The binder covers a patch of dihydroneopterin aldolase where a short helix, partly charged and partly hydrophobic, lies beside strand residues and a proline-containing loop. Every structure and binding outcome described here comes from prediction, and none from measurement.

The target sequence is: MITIHLHNVLFYAYHGIHEEEKVLGNEYELSADIQFHEENEVIHSIQQTIDYVEIYNIIQKRMEVPSPLLETIIMDIGNSITKKYDNIRSISIHLKKNHPPVIGLQGSVGVSWQKQF

The starting design, a helical minibinder of 66 residues, is: SRAEYEREVERLLREFRRSSDREEQQRLAFEIYVAAKQIGPRAATEIQQEAVEVLREAERRERRRQ

Predicted starting complex, target first:
Amino acid sequence: MITIHLHNVLFYAYHGIHEEEKVLGNEYELSADIQFHEENEVIHSIQQTIDYVEIYNIIQKRMEVPSPLLETIIMDIGNSITKKYDNIRSISIHLKKNHPPVIGLQGSVGVSWQKQF
Amino acid sequence: SRAEYEREVERLLREFRRSSDREEQQRLAFEIYVAAKQIGPRAATEIQQEAVEVLREAERRERRRQ
Repeated sequence: MITIHLHNVLFYAYHGIHEEEKVLGNEYELSADIQFHEENEVIHSIQQTIDYVEIYNIIQKRMEVPSPLLETIIMDIGNSITKKYDNIRSISIHLKKNHPPVIGLQGSVGVSWQKQF
Repeated sequence: SRAEYEREVERLLREFRRSSDREEQQRLAFEIYVAAKQIGPRAATEIQQEAVEVLREAERRERRRQ
């Protein structure tokens, strides 16, 4: 099994249900772990693996489209990745808003999405 | 330096308070975020919450005029 990691990937985006969020934007942080079964003893080409640049491009494309709920965003990302790569054995995605506009709240808020195949 | 970024955030927040243009507000909000991030993650959160209060106060004033 090979695990592809994208960790602590930052985006500035305008998601959220409140009008202030559509003006201010926020910093979003995404982490993903994607497992597949290698077909070769040693991987020597991009065609034998899951391309993390393509994973990043899928994520970036979705993050550019403002949406009210993080749940929608993370489900769309997970579905797009698993549609493109049919050899995924497991996937785990974490998406968080790093500076939530809730007065007095220090910390981040977020959602996780996981699938086993 | 931290003091330079703090002064920049204060200046940008003053401009943000005076702005009523959505595109200008979005540009200023990103500049505020960039400067606040150089101060630190706690400051970035506090400054984001301050910017929320600015927008909410402006909306309350507009409703009172209507």

The binder's second helix lies against target Tyr12, Val23, Leu24 and Glu27, while its third runs from the target's His99 to Gln106 loop across to Glu20. Each variant is compared with the parent sequence, meaning the best design so far.

What does F30L do in the binder's second helix? Predicted binding is weaker, and Phe30 stays. Both side chains rest against target Tyr12, and binder Tyr33 gains contact with target His99. Leucine is still hydrophobic, but a flat aromatic ring probably fits the tyrosine better.

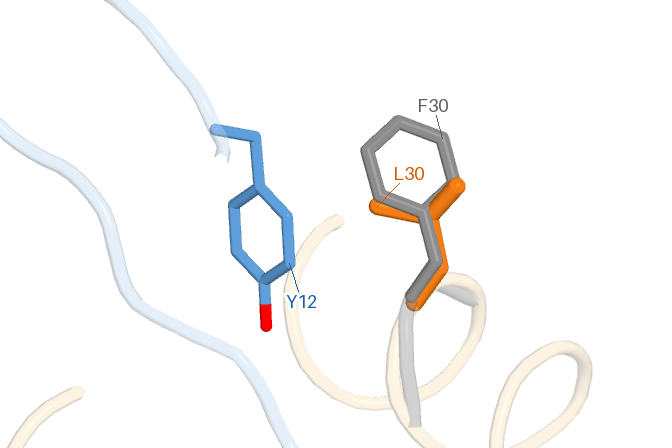
F30L is shown beside target Tyr12, with the old side chain gray, the new one orange and the target's residues blue. In every panel, a dashed line is a polar contact in that particular model; only those that persist from model to model count as bonds in the text.

How does E59R, late in the third helix, fare? The modelled interaction gets stronger, and the edit joins the parent sequence. Binder Glu59 has no lasting target contact, whereas Arg59 lies against target Glu19 and forms a salt bridge with Glu20. Binder Arg42 also meets target Gln106. A positive charge plausibly suits this acidic end of the target helix.

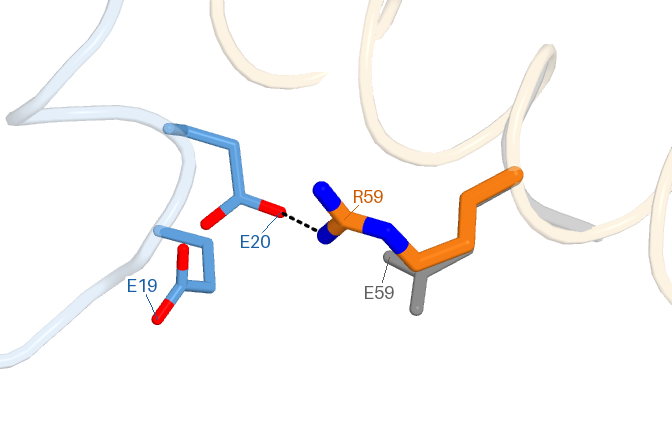
E59R is shown with target Glu19 and Glu20.

What follows from E46G+Q49E in the third helix? The variant is far less likely to bind, by the model, and is dropped. In the parent sequence, Glu46 only grazes target Gln106, but Gln49 nestles against the target loop and hydrogen bonds to the backbone of Pro100, Val102, Gly104 and Leu105. The variant cannot be placed reliably. Glutamate lacks glutamine's hydrogen bond donor and glycine can loosen a helix, so either edit could contribute.

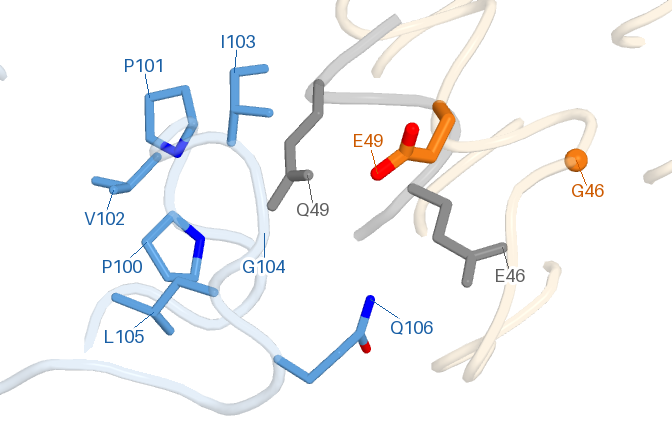
E46G+Q49E is laid onto the earlier design's pose beside target Pro100 through Gln106.

What about A44R+A51S, on the same helix? Predicted binding is much weaker, so both alanines remain. Binder position 44 still touches target His99, and position 51 target Leu24. However, binder Thr45 stops packing against His99, and binder Gln49 loses its bond to the target's Pro100 backbone. Arginine may crowd the loop, or polar serine may suit the leucine poorly.

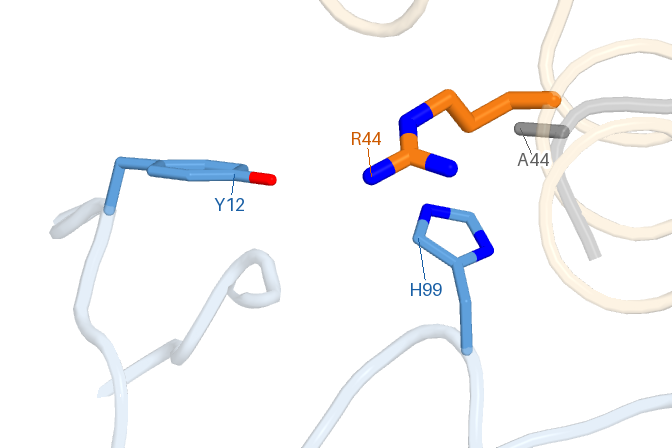
A44R is shown with target Tyr12 and His99.

Does Q25L, in the second helix, change anything? It is computed to be unfavorable and is left out. Either residue merely brushes target Val23, while binder Arg22 loses its contact with that valine. Leucine finds no new packing, though the contacts do not clearly explain the decline.

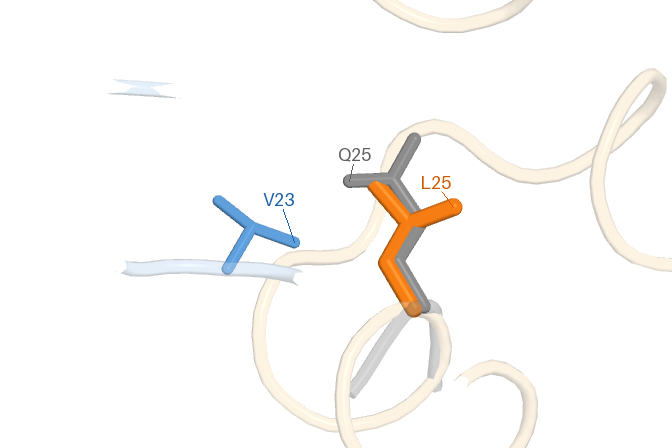
Q25L is shown near target Val23.

What happens with Q48V, midway along the third helix? The modelled interaction gets weaker, and Gln48 is retained. The glutamine touches target Leu24 and His99 and hydrogen bonds to the backbone of Gly25. Valine keeps only the His99 contact, presumably because it is short and has no polar group to offer the backbone.

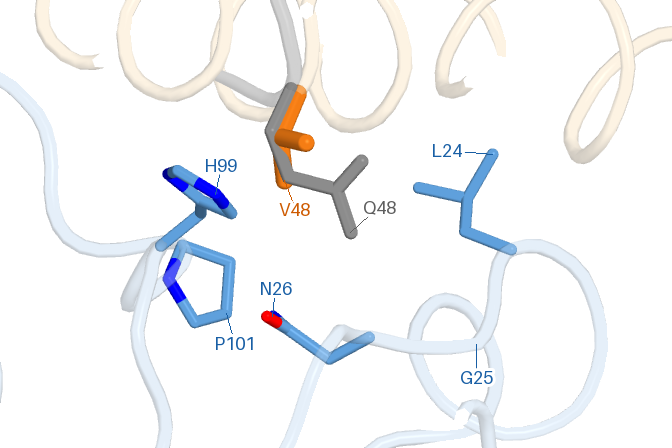
Q48V is shown among target Leu24, Gly25, Asn26, His99 and Pro101.

How does Q26Y+Y33K+R56N compare? It is computed to be highly unfavorable and is discarded. In the parent sequence, Gln26 bonds to the backbone of target Lys22, Tyr33 lies against target Tyr12 and bonds to Glu27, and Arg56 pairs with target Glu20. The variant has no dependable placement. Disturbing these separate sites together may be too much, but no single edit can be blamed.

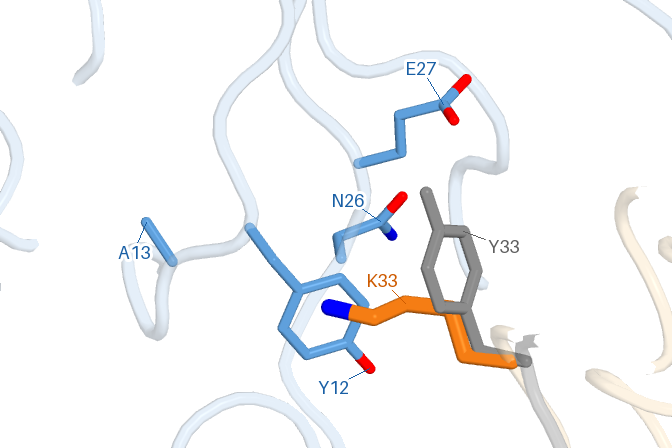
Y33K is laid onto the earlier design's pose near target Tyr12, Ala13, Asn26 and Glu27.

What comes of Y33F+P41R+A51L? Predicted binding is stronger, and all three edits carry forward. Binder Phe33 gives up the hydrogen bond to target Glu27 but touches Tyr12, Glu27 and His99. Where binder Pro41 hardly reaches His99, Arg41 rests on it and bonds to the backbone of target Asn98. Binder Leu51 offers target Leu24 a larger hydrophobic side chain. Together these changes apparently outweigh the loss of binder Gln49's bonds to target Pro100 and Gly104, and of binder Glu53's contact with target Ile103.

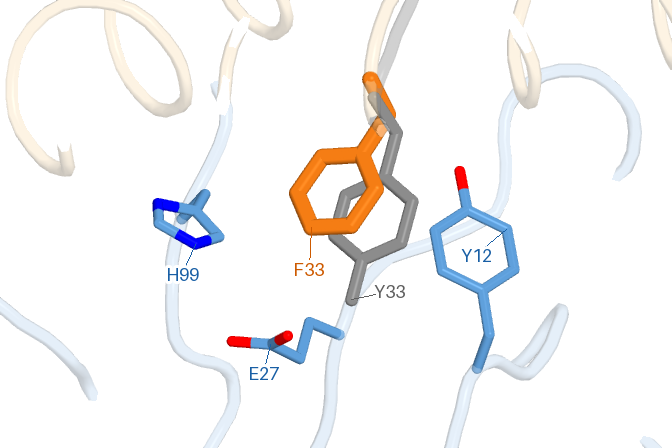
Y33F is shown with target Tyr12, Glu27 and His99.

Where does A29L+R42Y+E46R lead? The modelled interaction gets much weaker, and the parent sequence stands. Binder Leu29 reaches target Val23 as well as Leu24, Tyr42 settles against target Gln106, and Arg46 finds no steady partner. Nearby, binder Phe16 leaves Leu24 as binder Gln48 meets it, binder Arg22 leaves Val23, and binder Gln26 moves its backbone bond from target Lys22 to Val23. This rearrangement suggests crowding by Leu29, although that edit is not tested alone.

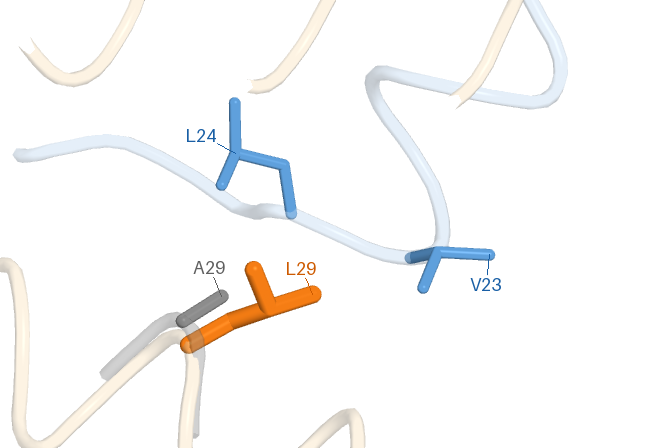
A29L is shown with target Val23 and Leu24.

What is the effect of F33Y+T45N? By the model, this variant is less likely to bind, and neither edit is kept. Binder Tyr33 regains the bond to target Glu27 but loses contact with His99, as does binder Arg41. Binder Asn45 touches and bonds to His99 just as threonine does. Thinner packing around this target histidine may be the cost, through either edit.

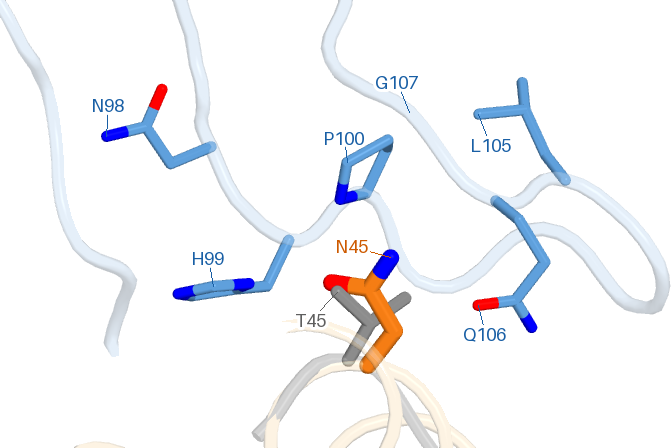
T45N is shown beside target loop residues including Asn98, His99 and Gln106.

How does the third helix take V52F+V54I? The pair is computed to be favorable and enters the parent sequence. Binder Phe52 keeps valine's contacts with target Glu20, Leu24 and Pro101 and extends to His18. Binder Thr45 gains contact with target Gln106, while binder Arg56 loses its salt bridge to Glu20. Position 54 has no steady target contact either way, so the ring filling space between helix and loop is the likelier explanation, though unproven.

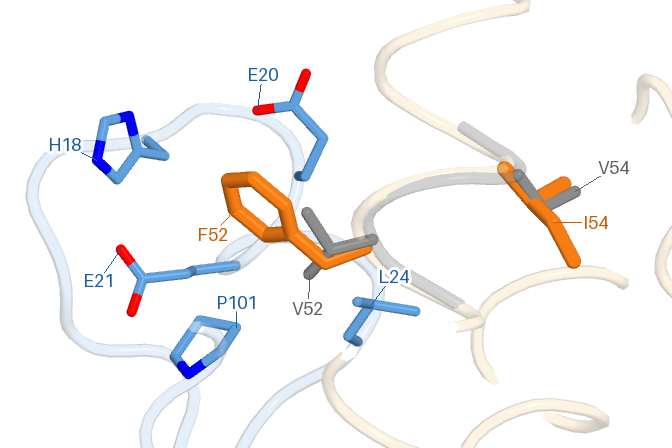
V52F+V54I is shown with target His18, Glu20, Glu21, Leu24 and Pro101.

What does R42K do near the start of the third helix? Predicted binding is about the same, and Arg42 stays. Arginine rests against target Gln106, while lysine keeps the charge but only skims that residue. Close packing here seems to add little.

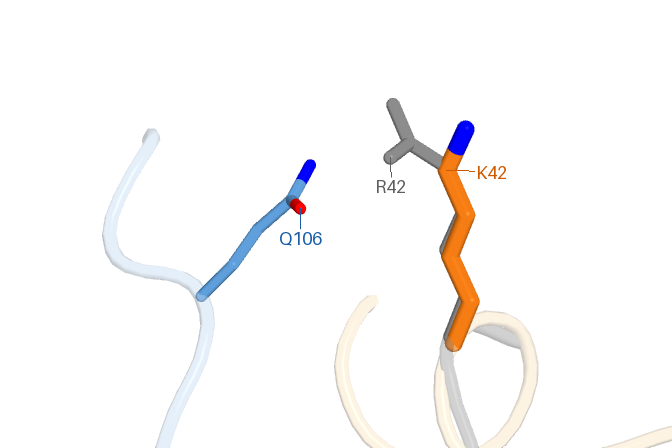
R42K is shown beside target Gln106.

And R22P, early in the second helix? The modelled interaction is essentially unchanged, so the parent sequence keeps Arg22. Its contact with target Val23 fades to a light touch with proline. That contact appears dispensable, and proline is often tolerated in a helix's first turn.

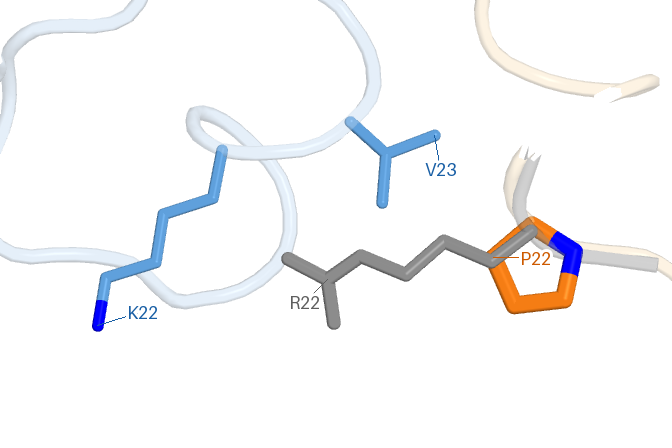
R22P is shown with target Lys22 and Val23.

How does A29G turn out? It is computed to be roughly neutral and is not adopted. Glycine scarcely reaches target Leu24, which alanine contacts. Binder Phe52 also loses Leu24, and binder Gln26 loses its bond to the target's Lys22 backbone. The contacts do not explain why these losses cost so little.

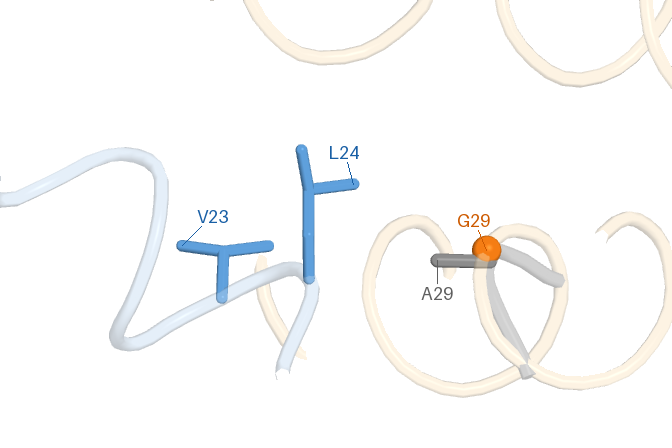
A29G is shown with target Val23 and Leu24.

What results from F33N+Q49N+F52Q? Predicted binding is far weaker, and the edits are set aside. No reliable bound arrangement emerges. The binder gives up the ring that meets target Tyr12 and His99 and the ring between target His18 and Pro101, while shortening the amide that bonds to the backbone of target Val102 and Leu105. Lost hydrophobic surface and lost reach could both matter.

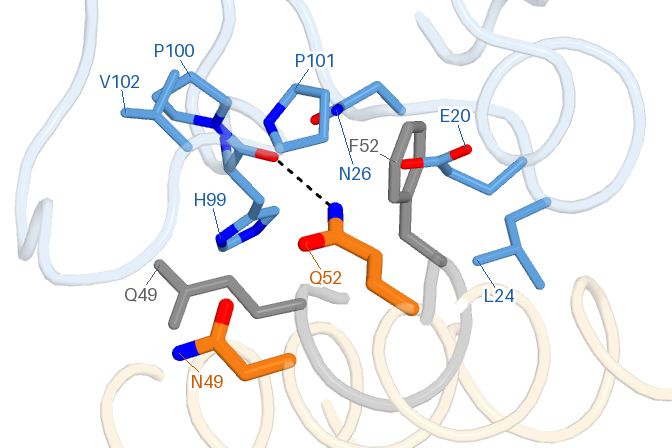
Q49N+F52Q is shown with target residues including Glu20, Leu24, Pro101 and Val102.

What does Q26W+E46Y+R56Y bring? The variant is much less likely to bind, by the model, and is not kept. In the parent sequence, Gln26 touches target Tyr14 and Val23 and bonds to the Lys22 backbone, Glu46 brushes target Gln106, and Arg56 lies against target Glu20. The variant's position is too uncertain to describe. Bulky rings may fit these sites poorly, and a positive charge near the acidic patch disappears.

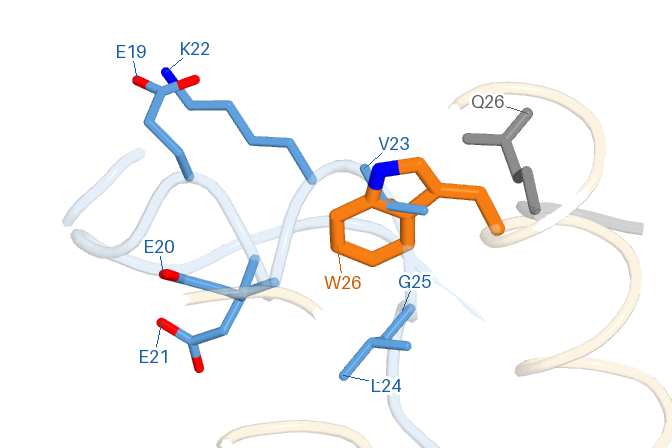
Q26W is laid onto the earlier design's pose beside target Glu19 through Gly25.

The best design overall carries Y33F+P41R+A51L+V52F+V54I+E59R. Its predicted binding is far stronger than the starting design's, and its interface is modelled with confidence.

Its sequence is: SRAEYEREVERLLREFRRSSDREEQQRLAFEIFVAAKQIGRRAATEIQQELFEILREARRRERRRQ

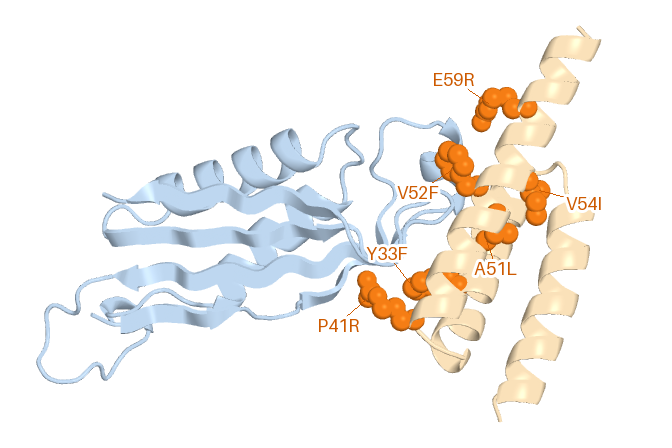
The whole final complex is shown with the target pale blue, the binder pale orange and the side chains that differ from the start as orange spheres.

The predictions favor a binder that surrounds target Leu24 with hydrophobic side chains, here Phe16, Ala29, Leu51, Phe52 and Leu55, with Phe52 also spanning target His18 and Pro101. They favor aromatic rings at binder positions 30 and 33 against target Tyr12, and arginine at 59 beside target Glu19 and Glu20. Long polar side chains reach the target backbone: binder Gln48 to Gly25, Gln49 to Val102 and Leu105, and Arg41 to Asn98. Single edits support Phe30, Gln48 and Arg59, while the other preferences rest on combined edits or on contacts alone.

Binder positions 22 and 42 tolerate proline and lysine respectively, and 29 tolerates glycine. The predictions disfavor leucine at 25 or 30 and valine at 48. They most strongly disfavor combinations that add bulk at 26, 29 or 44, charge or shorten Gln49, or put small or flexible polar residues at 33, 51 or 52.